The starting design is a 70-residue minibinder that lays two helices against a helical surface of a phasin domain-containing protein from the Sinorhizobium/Ensifer group. Every structure and binding effect described here comes from computation, and none from measurement.

Target sequence: MQAAPIPQTKPSFWPNPSSEFALADIASAQLPVARAQMAAIEATLRYQIEGLKFLGKRLDSHLRLLENSQQPDHINDLFDVWCSFYQNAFIDYAQEGARIAEIGASLAKKTANRLHQDEKHLVENLAVQTAI

Starting design: SEEERKREYIKFIDEQIEKSKKEKVEALKKIVENIDGDGEEVIKNVFKVFAAIEGISVLSSLKELLEASD

Folding the sequences together gives this model.
Amino acid sequence: MQAAPIPQTKPSFWPNPSSEFALADIASAQLPVARAQMAAIEATLRYQIEGLKFLGKRLDSHLRLLENSQQPDHINDLFDVWCSFYQNAFIDYAQEGARIAEIGASLAKKTANRLHQDEKHLVENLAVQTAI
Amino acid sequence: SEEERKREYIKFIDEQIEKSKKEKVEALKKIVENIDGDGEEVIKNVFKVFAAIEGISVLSSLKELLEASD
Repeated sequence: MQAAPIPQTKPSFWPNPSSEFALADIASAQLPVARAQMAAIEATLRYQIEGLKFLGKRLDSHLRLLENSQQPDHINDLFDVWCSFYQNAFIDYAQEGARIAEIGASLAKKTANRLHQDEKHLVENLAVQTAI
Repeated sequence: SEEERKREYIKFIDEQIEKSKKEKVEALKKIVENIDGDGEEVIKNVFKVFAAIEGISVLSSLKELLEASD
């Protein structure tokens, strides 16, 4: 006859307490996934932006090589122009390797901080869930 | 003479191309050796390979330019 406690459903008429706990559990699981997806997009964009900057730098270097190669009247000066380009290329690639490694280190640090924050929120949600 | 200077430059270029080829091989070996561990070393050597590829191309183009200037 009175299998379900009708007064129990009435006090939770506005938000249902069971629904709120289930919604909080779903929300606590969905947010870390969404943040991970945004972090992956950020990582991709940071590498792509740096790659485009480096490509622009190398293209500018080739353009300058062509411009500077048209001015010398003597073979010694032409050789020197091309040797400078050659040496600067090695410097540019070494610096780009360092920039790529630095982006990776920054993203790893940011990921570690995000996981720490997610862990804190999970613990806090668990503490709230177990409170009277 | 200018012709003698060209021959000296071409000899230097050939030596640098061979040196860059060896450096490329060494960098490739280091990539393979570090692939499961030291990611910074891998990245460093990947860019060494890229530098060697561009460097060999540039030196080869300079050699052709000097040879064609006869």

The binder's first helix meets the target's Ile75, Asn76 and Phe79 and hydrogen-bonds to its Tyr86. The second runs along a largely nonpolar stretch from the target's Ala101, past Tyr93 and Trp82, to Ile75, with a salt bridge from binder Glu54 to target Arg58. Each trial makes substitutions in the parent sequence, the best design so far, and is compared with it.

Is F47Y/L66F a gain or a loss for binding, in your view? Seemingly neither: the prediction is a wash. Binder Tyr47 keeps the phenylalanine's contacts with the target's Tyr93, Glu96, Gly97 and Ile100. At the end of the same helix, Phe66 holds on to target Ile75 and also reaches Phe79, but binder Leu65 loses target Leu78. The gain and loss may cancel, and the parent sequence stays.

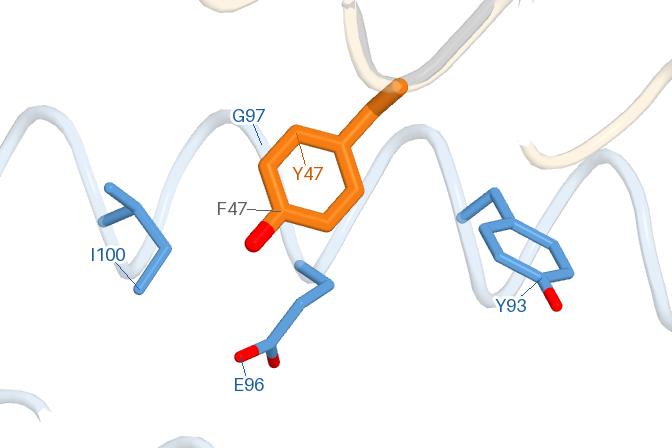
F47Y beside target Tyr93, Glu96, Gly97 and Ile100, with the old side chain gray, the new one orange and the target's residues blue. Each close-up shows one of several predicted models, with close polar atoms joined by dashes; the text follows the consensus of the predictions, so the two can differ.

How would you characterise the outcome of F47R/S61N? Predicted binding is severely impaired, and no reliable complex emerges. In the parent sequence, Phe47 covers target Gly97, where the lack of a side chain leaves room for a flat ring, and Ser61 sits against target Trp82. A flexible, charged arginine probably replaces that ring poorly, though the larger asparagine could also be responsible.

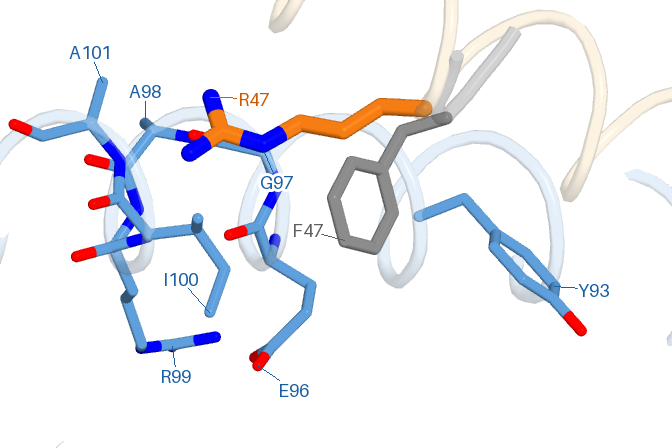
F47R, overlaid on the parent's pose, near target Tyr93, Glu96, Gly97 and Ile100.

Does R5K/L62I reduce the binder's affinity for the target? Yes, sharply, in the prediction, which finds no convincing placement. Binder Arg5 hydrogen-bonds to target Asn76 from the first helix, while Leu62 rests on target Phe79 and Trp82 from the second. Both substitutions look mild, but lysine offers fewer hydrogen-bond donors and isoleucine branches closer to the backbone. Either could matter.

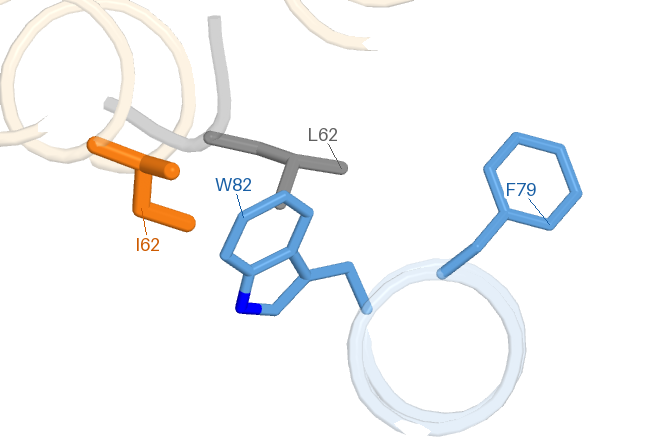
L62I with target Phe79 and Trp82.

Consider F47W. Does it raise, lower or preserve binding? It is predicted to lower it. The tryptophan keeps all of Phe47's partners and adds the target's Phe54, yet binder Ile43, one turn away, loses target Gly97. The double ring may be crowding its neighbour, so touching more of the target need not mean fitting it better.

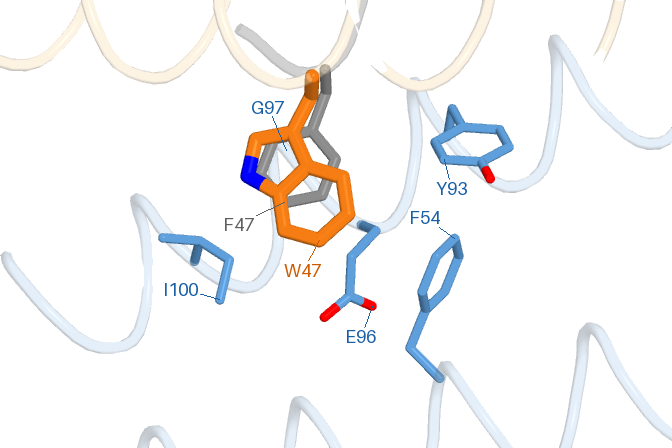
F47W among target Phe54, Tyr93, Glu96, Gly97 and Ile100.

What's the verdict on L66S? Strongly unfavourable, with much weaker predicted binding and no dependable pose. Binder Leu66 lies against target Ile75, and serine is short and polar. Since phenylalanine was tolerated here in the first trial, the position seems to need nonpolar bulk more than one exact shape.

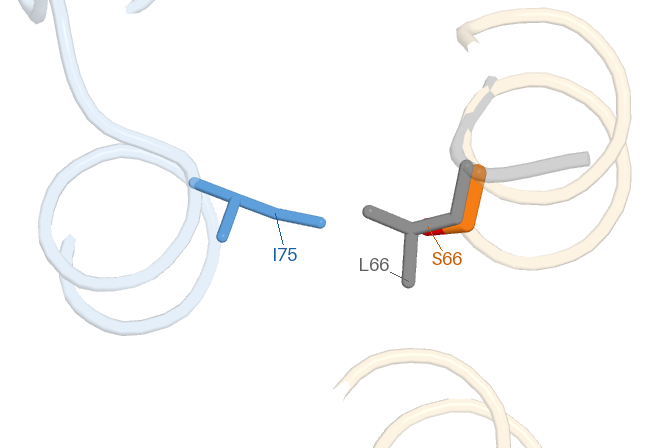
L66S, overlaid on the parent's pose, beside target Ile75.

Would you call S20Q/F50L/L59D a gain or a loss? Seemingly a heavy loss, as the modelled binder finds no settled position. Binder Ser20 and Leu59 both engage target Tyr86, by a hydrogen bond and by packing respectively, while Phe50 touches target Tyr93. Putting aspartate's charge against an aromatic ring is a plausible cause, but the three substitutions cannot be separated.

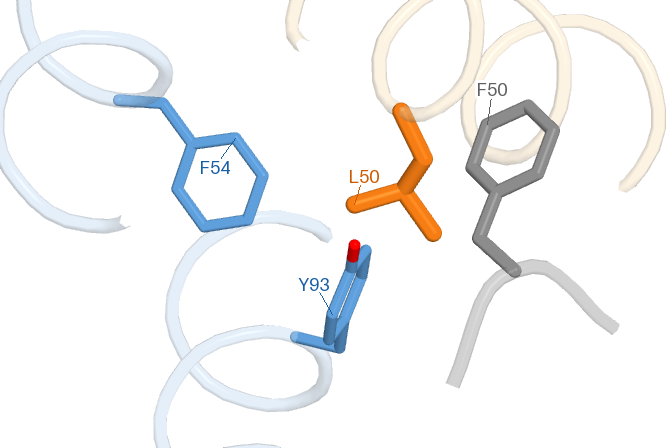
F50L, overlaid on the parent's pose, near target Phe54 and Tyr93.

How would you describe the outcome of E40R/F47R/L66Y? Computed binding is badly impaired, with no trustworthy arrangement of the two chains. The substitutions span the second helix, from Glu40 by target Ala101 to Leu66 by target Ile75. Arginine at 47 has now appeared in two failed variants, which raises suspicion, although it has had company both times.

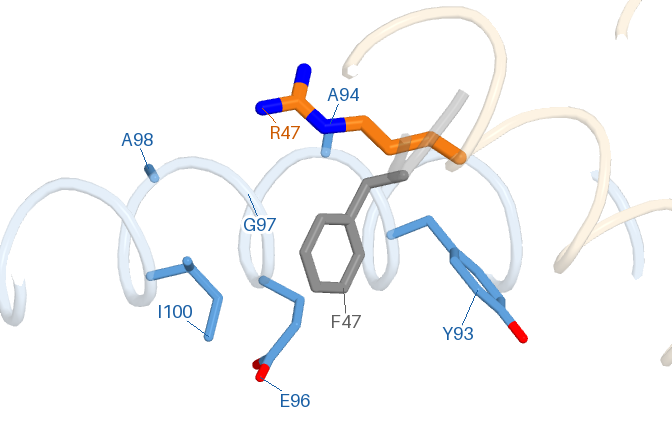
F47R near target Tyr93, Ala94, Glu96, Gly97 and Ile100.

Does R5H/Y9F/E40S weaken binding? Yes, greatly, according to the prediction, which leaves the pose uncertain. Binder Arg5 and Tyr9 both hydrogen-bond to target Asn76. Histidine is shorter than arginine and phenylalanine lacks tyrosine's hydroxyl, so both bonds may go at once. Shortening Glu40, which touches target Ala101, could contribute too.

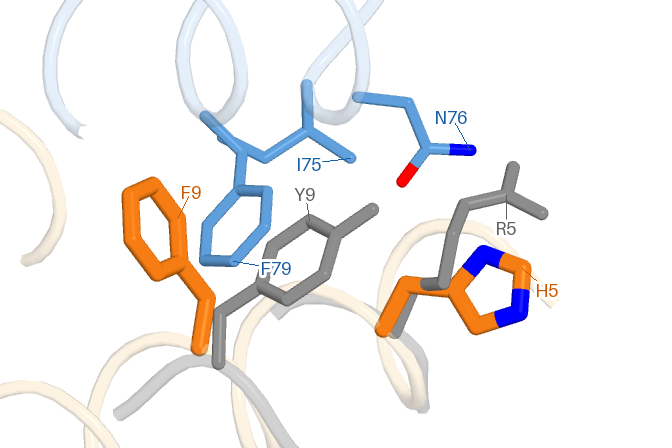
Y9F and R5H with target Ile75, Asn76 and Phe79.

Take S20T. Does it raise, lower or preserve binding? It raises predicted binding, and this variant becomes the parent sequence. Like serine, Thr20 hydrogen-bonds from the first helix to target Tyr86. Its extra methyl group may steady the hydroxyl or fill a little space, but no new contact accounts for the gain.

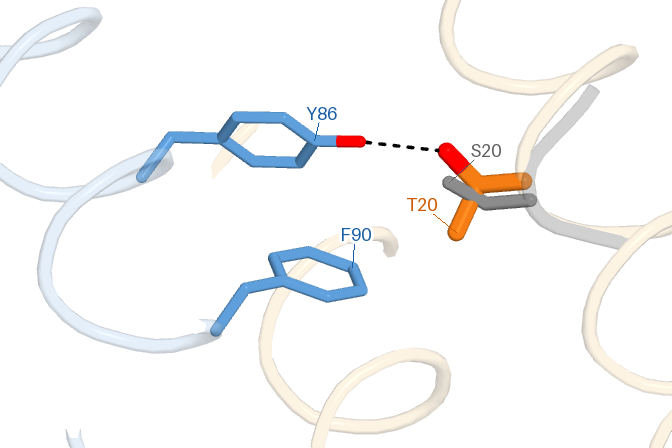
S20T beside target Tyr86 and Phe90.

What's the verdict on G55W? Very unfavourable for predicted binding, and the complex no longer takes a definite shape. Binder Gly55, midway along the second helix, only grazes target Tyr86 and Phe90. That might look like a gap to fill, but there is probably too little room for the largest side chain.

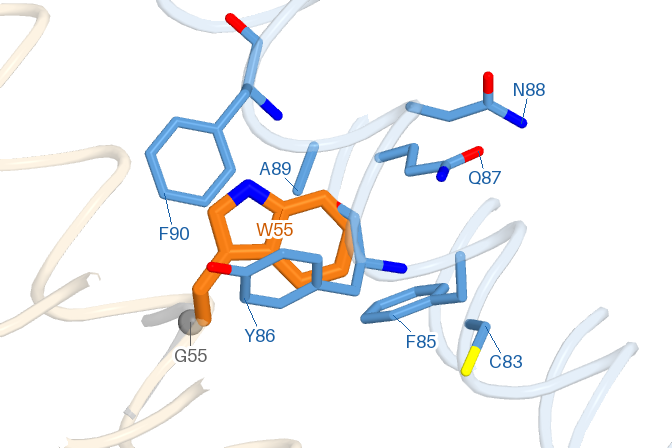
G55W, overlaid on the parent's pose, near target Phe85, Tyr86, Ala89 and Phe90.

Is F50L/A51K/A52L a gain or a loss, do you think? A large predicted loss, without a credible pose. Binder Phe50 touches target Tyr93, Ala51 nestles against Phe90 and Tyr93, and Ala52 just brushes Phe90. Enlarging both alanines, one into a charged lysine, may hold the helix off these rings. The part played by Leu50 cannot be read from this trial.

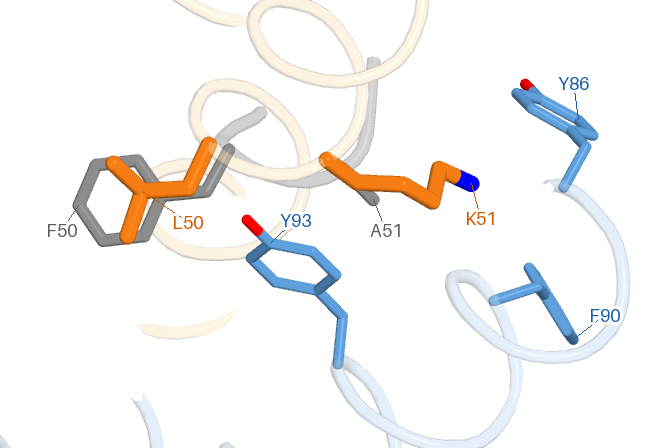
A51K and F50L with target Tyr86, Phe90 and Tyr93.

How would you characterise I13P/A51V? Modelled binding is severely impaired, and the binder's placement is unresolved. Ile13 lies against target Phe79 from within the first helix, where proline would remove a backbone hydrogen bond and could cause a kink. Valine may also be too wide for Ala51's place by target Phe90 and Tyr93.

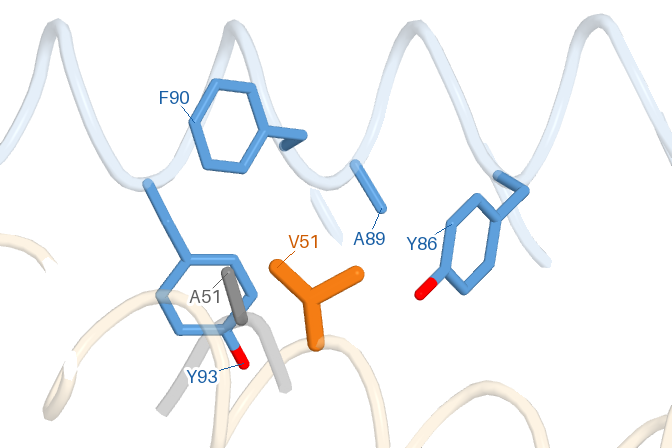
A51V near target Tyr86, Ala89, Phe90 and Tyr93.

Does A52Y/V58L reduce affinity? Yes, the predicted drop is large, although a pose survives. Binder Tyr52 makes real contact with target Phe90, which the alanine only skimmed. Leu58 keeps target Phe85 but loses the valine's contact with Trp82. Either enlargement could shift the helix, and the new contact evidently does not compensate.

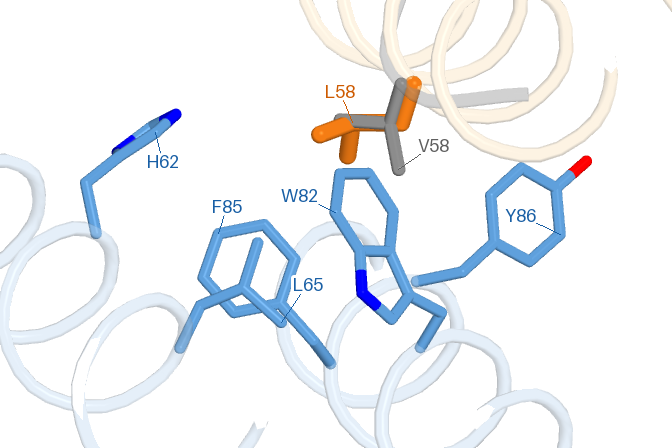
V58L among the target's His62, Leu65, Trp82, Phe85 and Tyr86.

Consider E23W/F47S/E54L. Is binding raised, lowered or preserved? It is predicted to fall steeply, with no reliable complex. Serine removes the ring at binder position 47. Leucine can make neither Glu54's salt bridge to target Arg58 nor its hydrogen bond to target Tyr93, and tryptophan adds bulk where Glu23 scarcely reached target Phe90. Any of these might be enough.

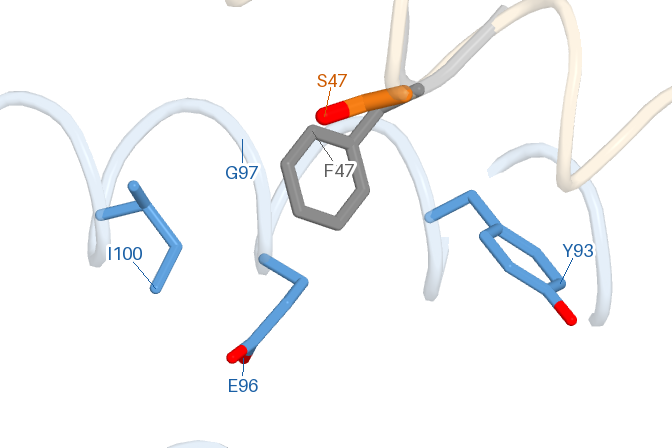
F47S, overlaid on the parent's pose, beside target Tyr93, Glu96, Gly97 and Ile100.

What's the verdict on I13A/S69L? Favourable: predicted binding improves, and both substitutions enter the parent sequence. Ala13 gives up the isoleucine's contact with target Phe79, while Leu69, in the binder's tail, lightly touches target Leu78 where serine had no lasting partner. Alanine favours helices and leucine may extend the nonpolar face, but the contacts do little to explain the result, and neither can claim it alone.

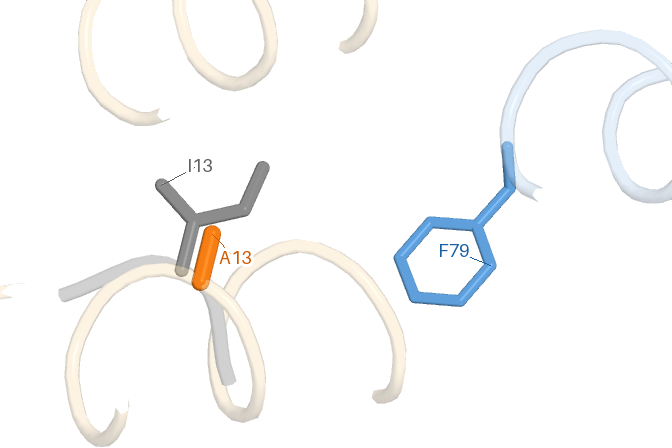
I13A beside target Phe79.

Would you judge R5E/V58T a gain or a loss? Seemingly a major loss, since the prediction yields no settled pose. In the current parent sequence, Arg5 rests against target Asn76, and Val58 against target Trp82 and Phe85. Threonine keeps valine's shape while adding a hydroxyl, whereas glutamate reverses the charge at position 5. The reversal is the more drastic change, though it is not tested alone.

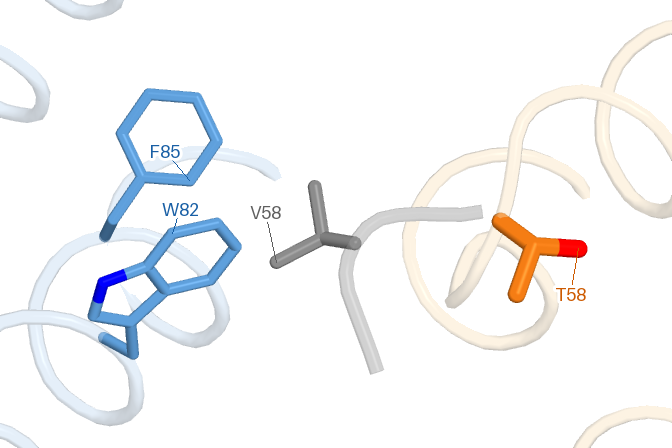
V58T, overlaid on the parent's pose, with target Trp82 and Phe85.

How would you sum up F12W/V58T? Expected binding is greatly impaired, again without a dependable placement. Binder Phe12 lies against target Phe79, and a larger ring might disturb that fit. Thr58 is common to this trial and the previous one, but its companions could explain both losses.

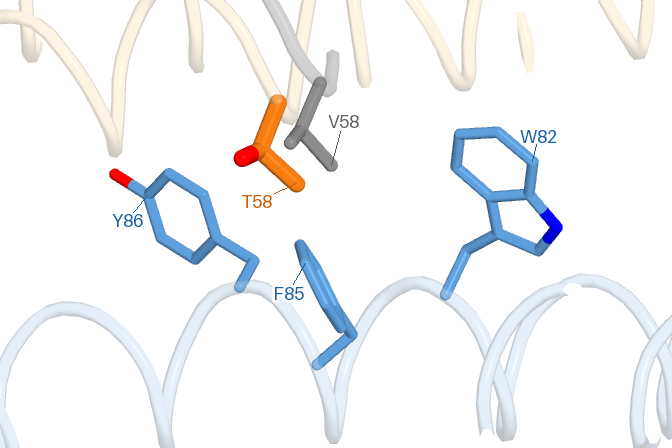
V58T, overlaid on the parent's pose, near target Trp82, Phe85 and Tyr86.

Does E26D reduce the binder's affinity? No, predicted affinity stays about as it is. Neither glutamate nor aspartate at this first-helix position makes lasting contact with the target, and the charge is the same. The parent sequence is kept.

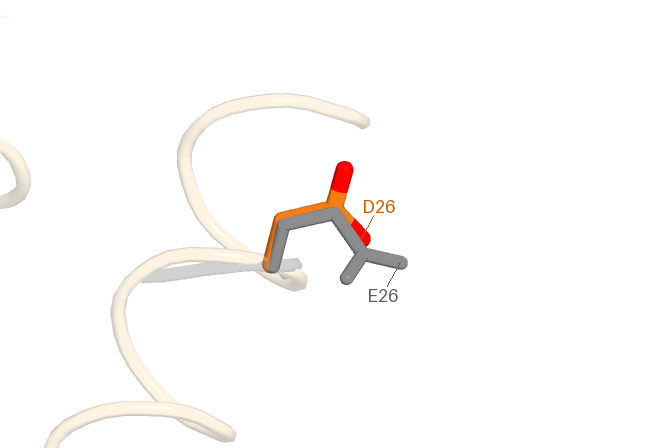
E26D, with no target residue near enough to be drawn.

Consider F50L/V58T/A68S. Does it raise, lower or preserve binding? It is predicted to raise it, and all three substitutions are kept. Binder Leu50 still touches target Tyr93, Thr58 retains target Trp82 and Phe85, and position 68 stays clear of the target. The unchanged partners leave the gain unexplained. F50L and V58T each appeared in two failed variants, so those losses probably arose from their companions or from the combinations.

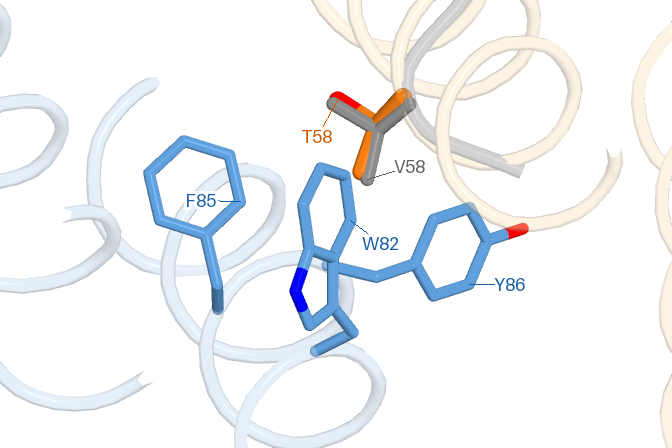
V58T with target Trp82, Phe85 and Tyr86.

That variant is the best overall. It carries I13A/S20T/F50L/V58T/A68S/S69L, has a confidently modelled interface and is predicted to bind far better than the starting design.

Final design: SEEERKREYIKFADEQIEKTKKEKVEALKKIVENIDGDGEEVIKNVFKVLAAIEGISTLSSLKELLESLD

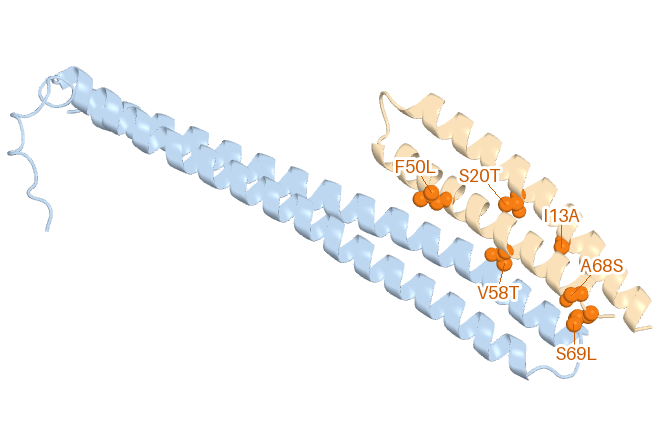
The final complex, with the target pale blue, the binder pale orange and the side chains that differ from the start as orange spheres.

For this target, the predictions favour a long, closely fitted nonpolar face. At one end, binder Ile43 and a single aromatic ring at 47 cover the target's Gly97 and Ile100. At the other, binder Tyr9, Phe12, Leu62, Leu65 and Leu66 gather around the target's Ile75, Leu78, Phe79 and Trp82, and position 66 appears to need a sizeable hydrophobic side chain. In between, binder Leu50 and Leu59 meet target Tyr93 and Tyr86, while compact residues appear to suit the places by the target's rings: alanine at 51, glycine at 55, valine or threonine at 58 and serine at 61.

The favoured design also keeps two polar anchors, binder Thr20 to target Tyr86, and binder Glu54 to target Arg58 and Tyr93. The single substitutions argue against tryptophan at 47 or 55 and serine at 66. Less directly, the combined ones warn against new charges on the nonpolar face, proline within a helix, larger residues at 51 and 52, and replacing Arg5. An added contact is no assurance of better predicted binding, and modest substitutions that preserve the fit tend to fare best.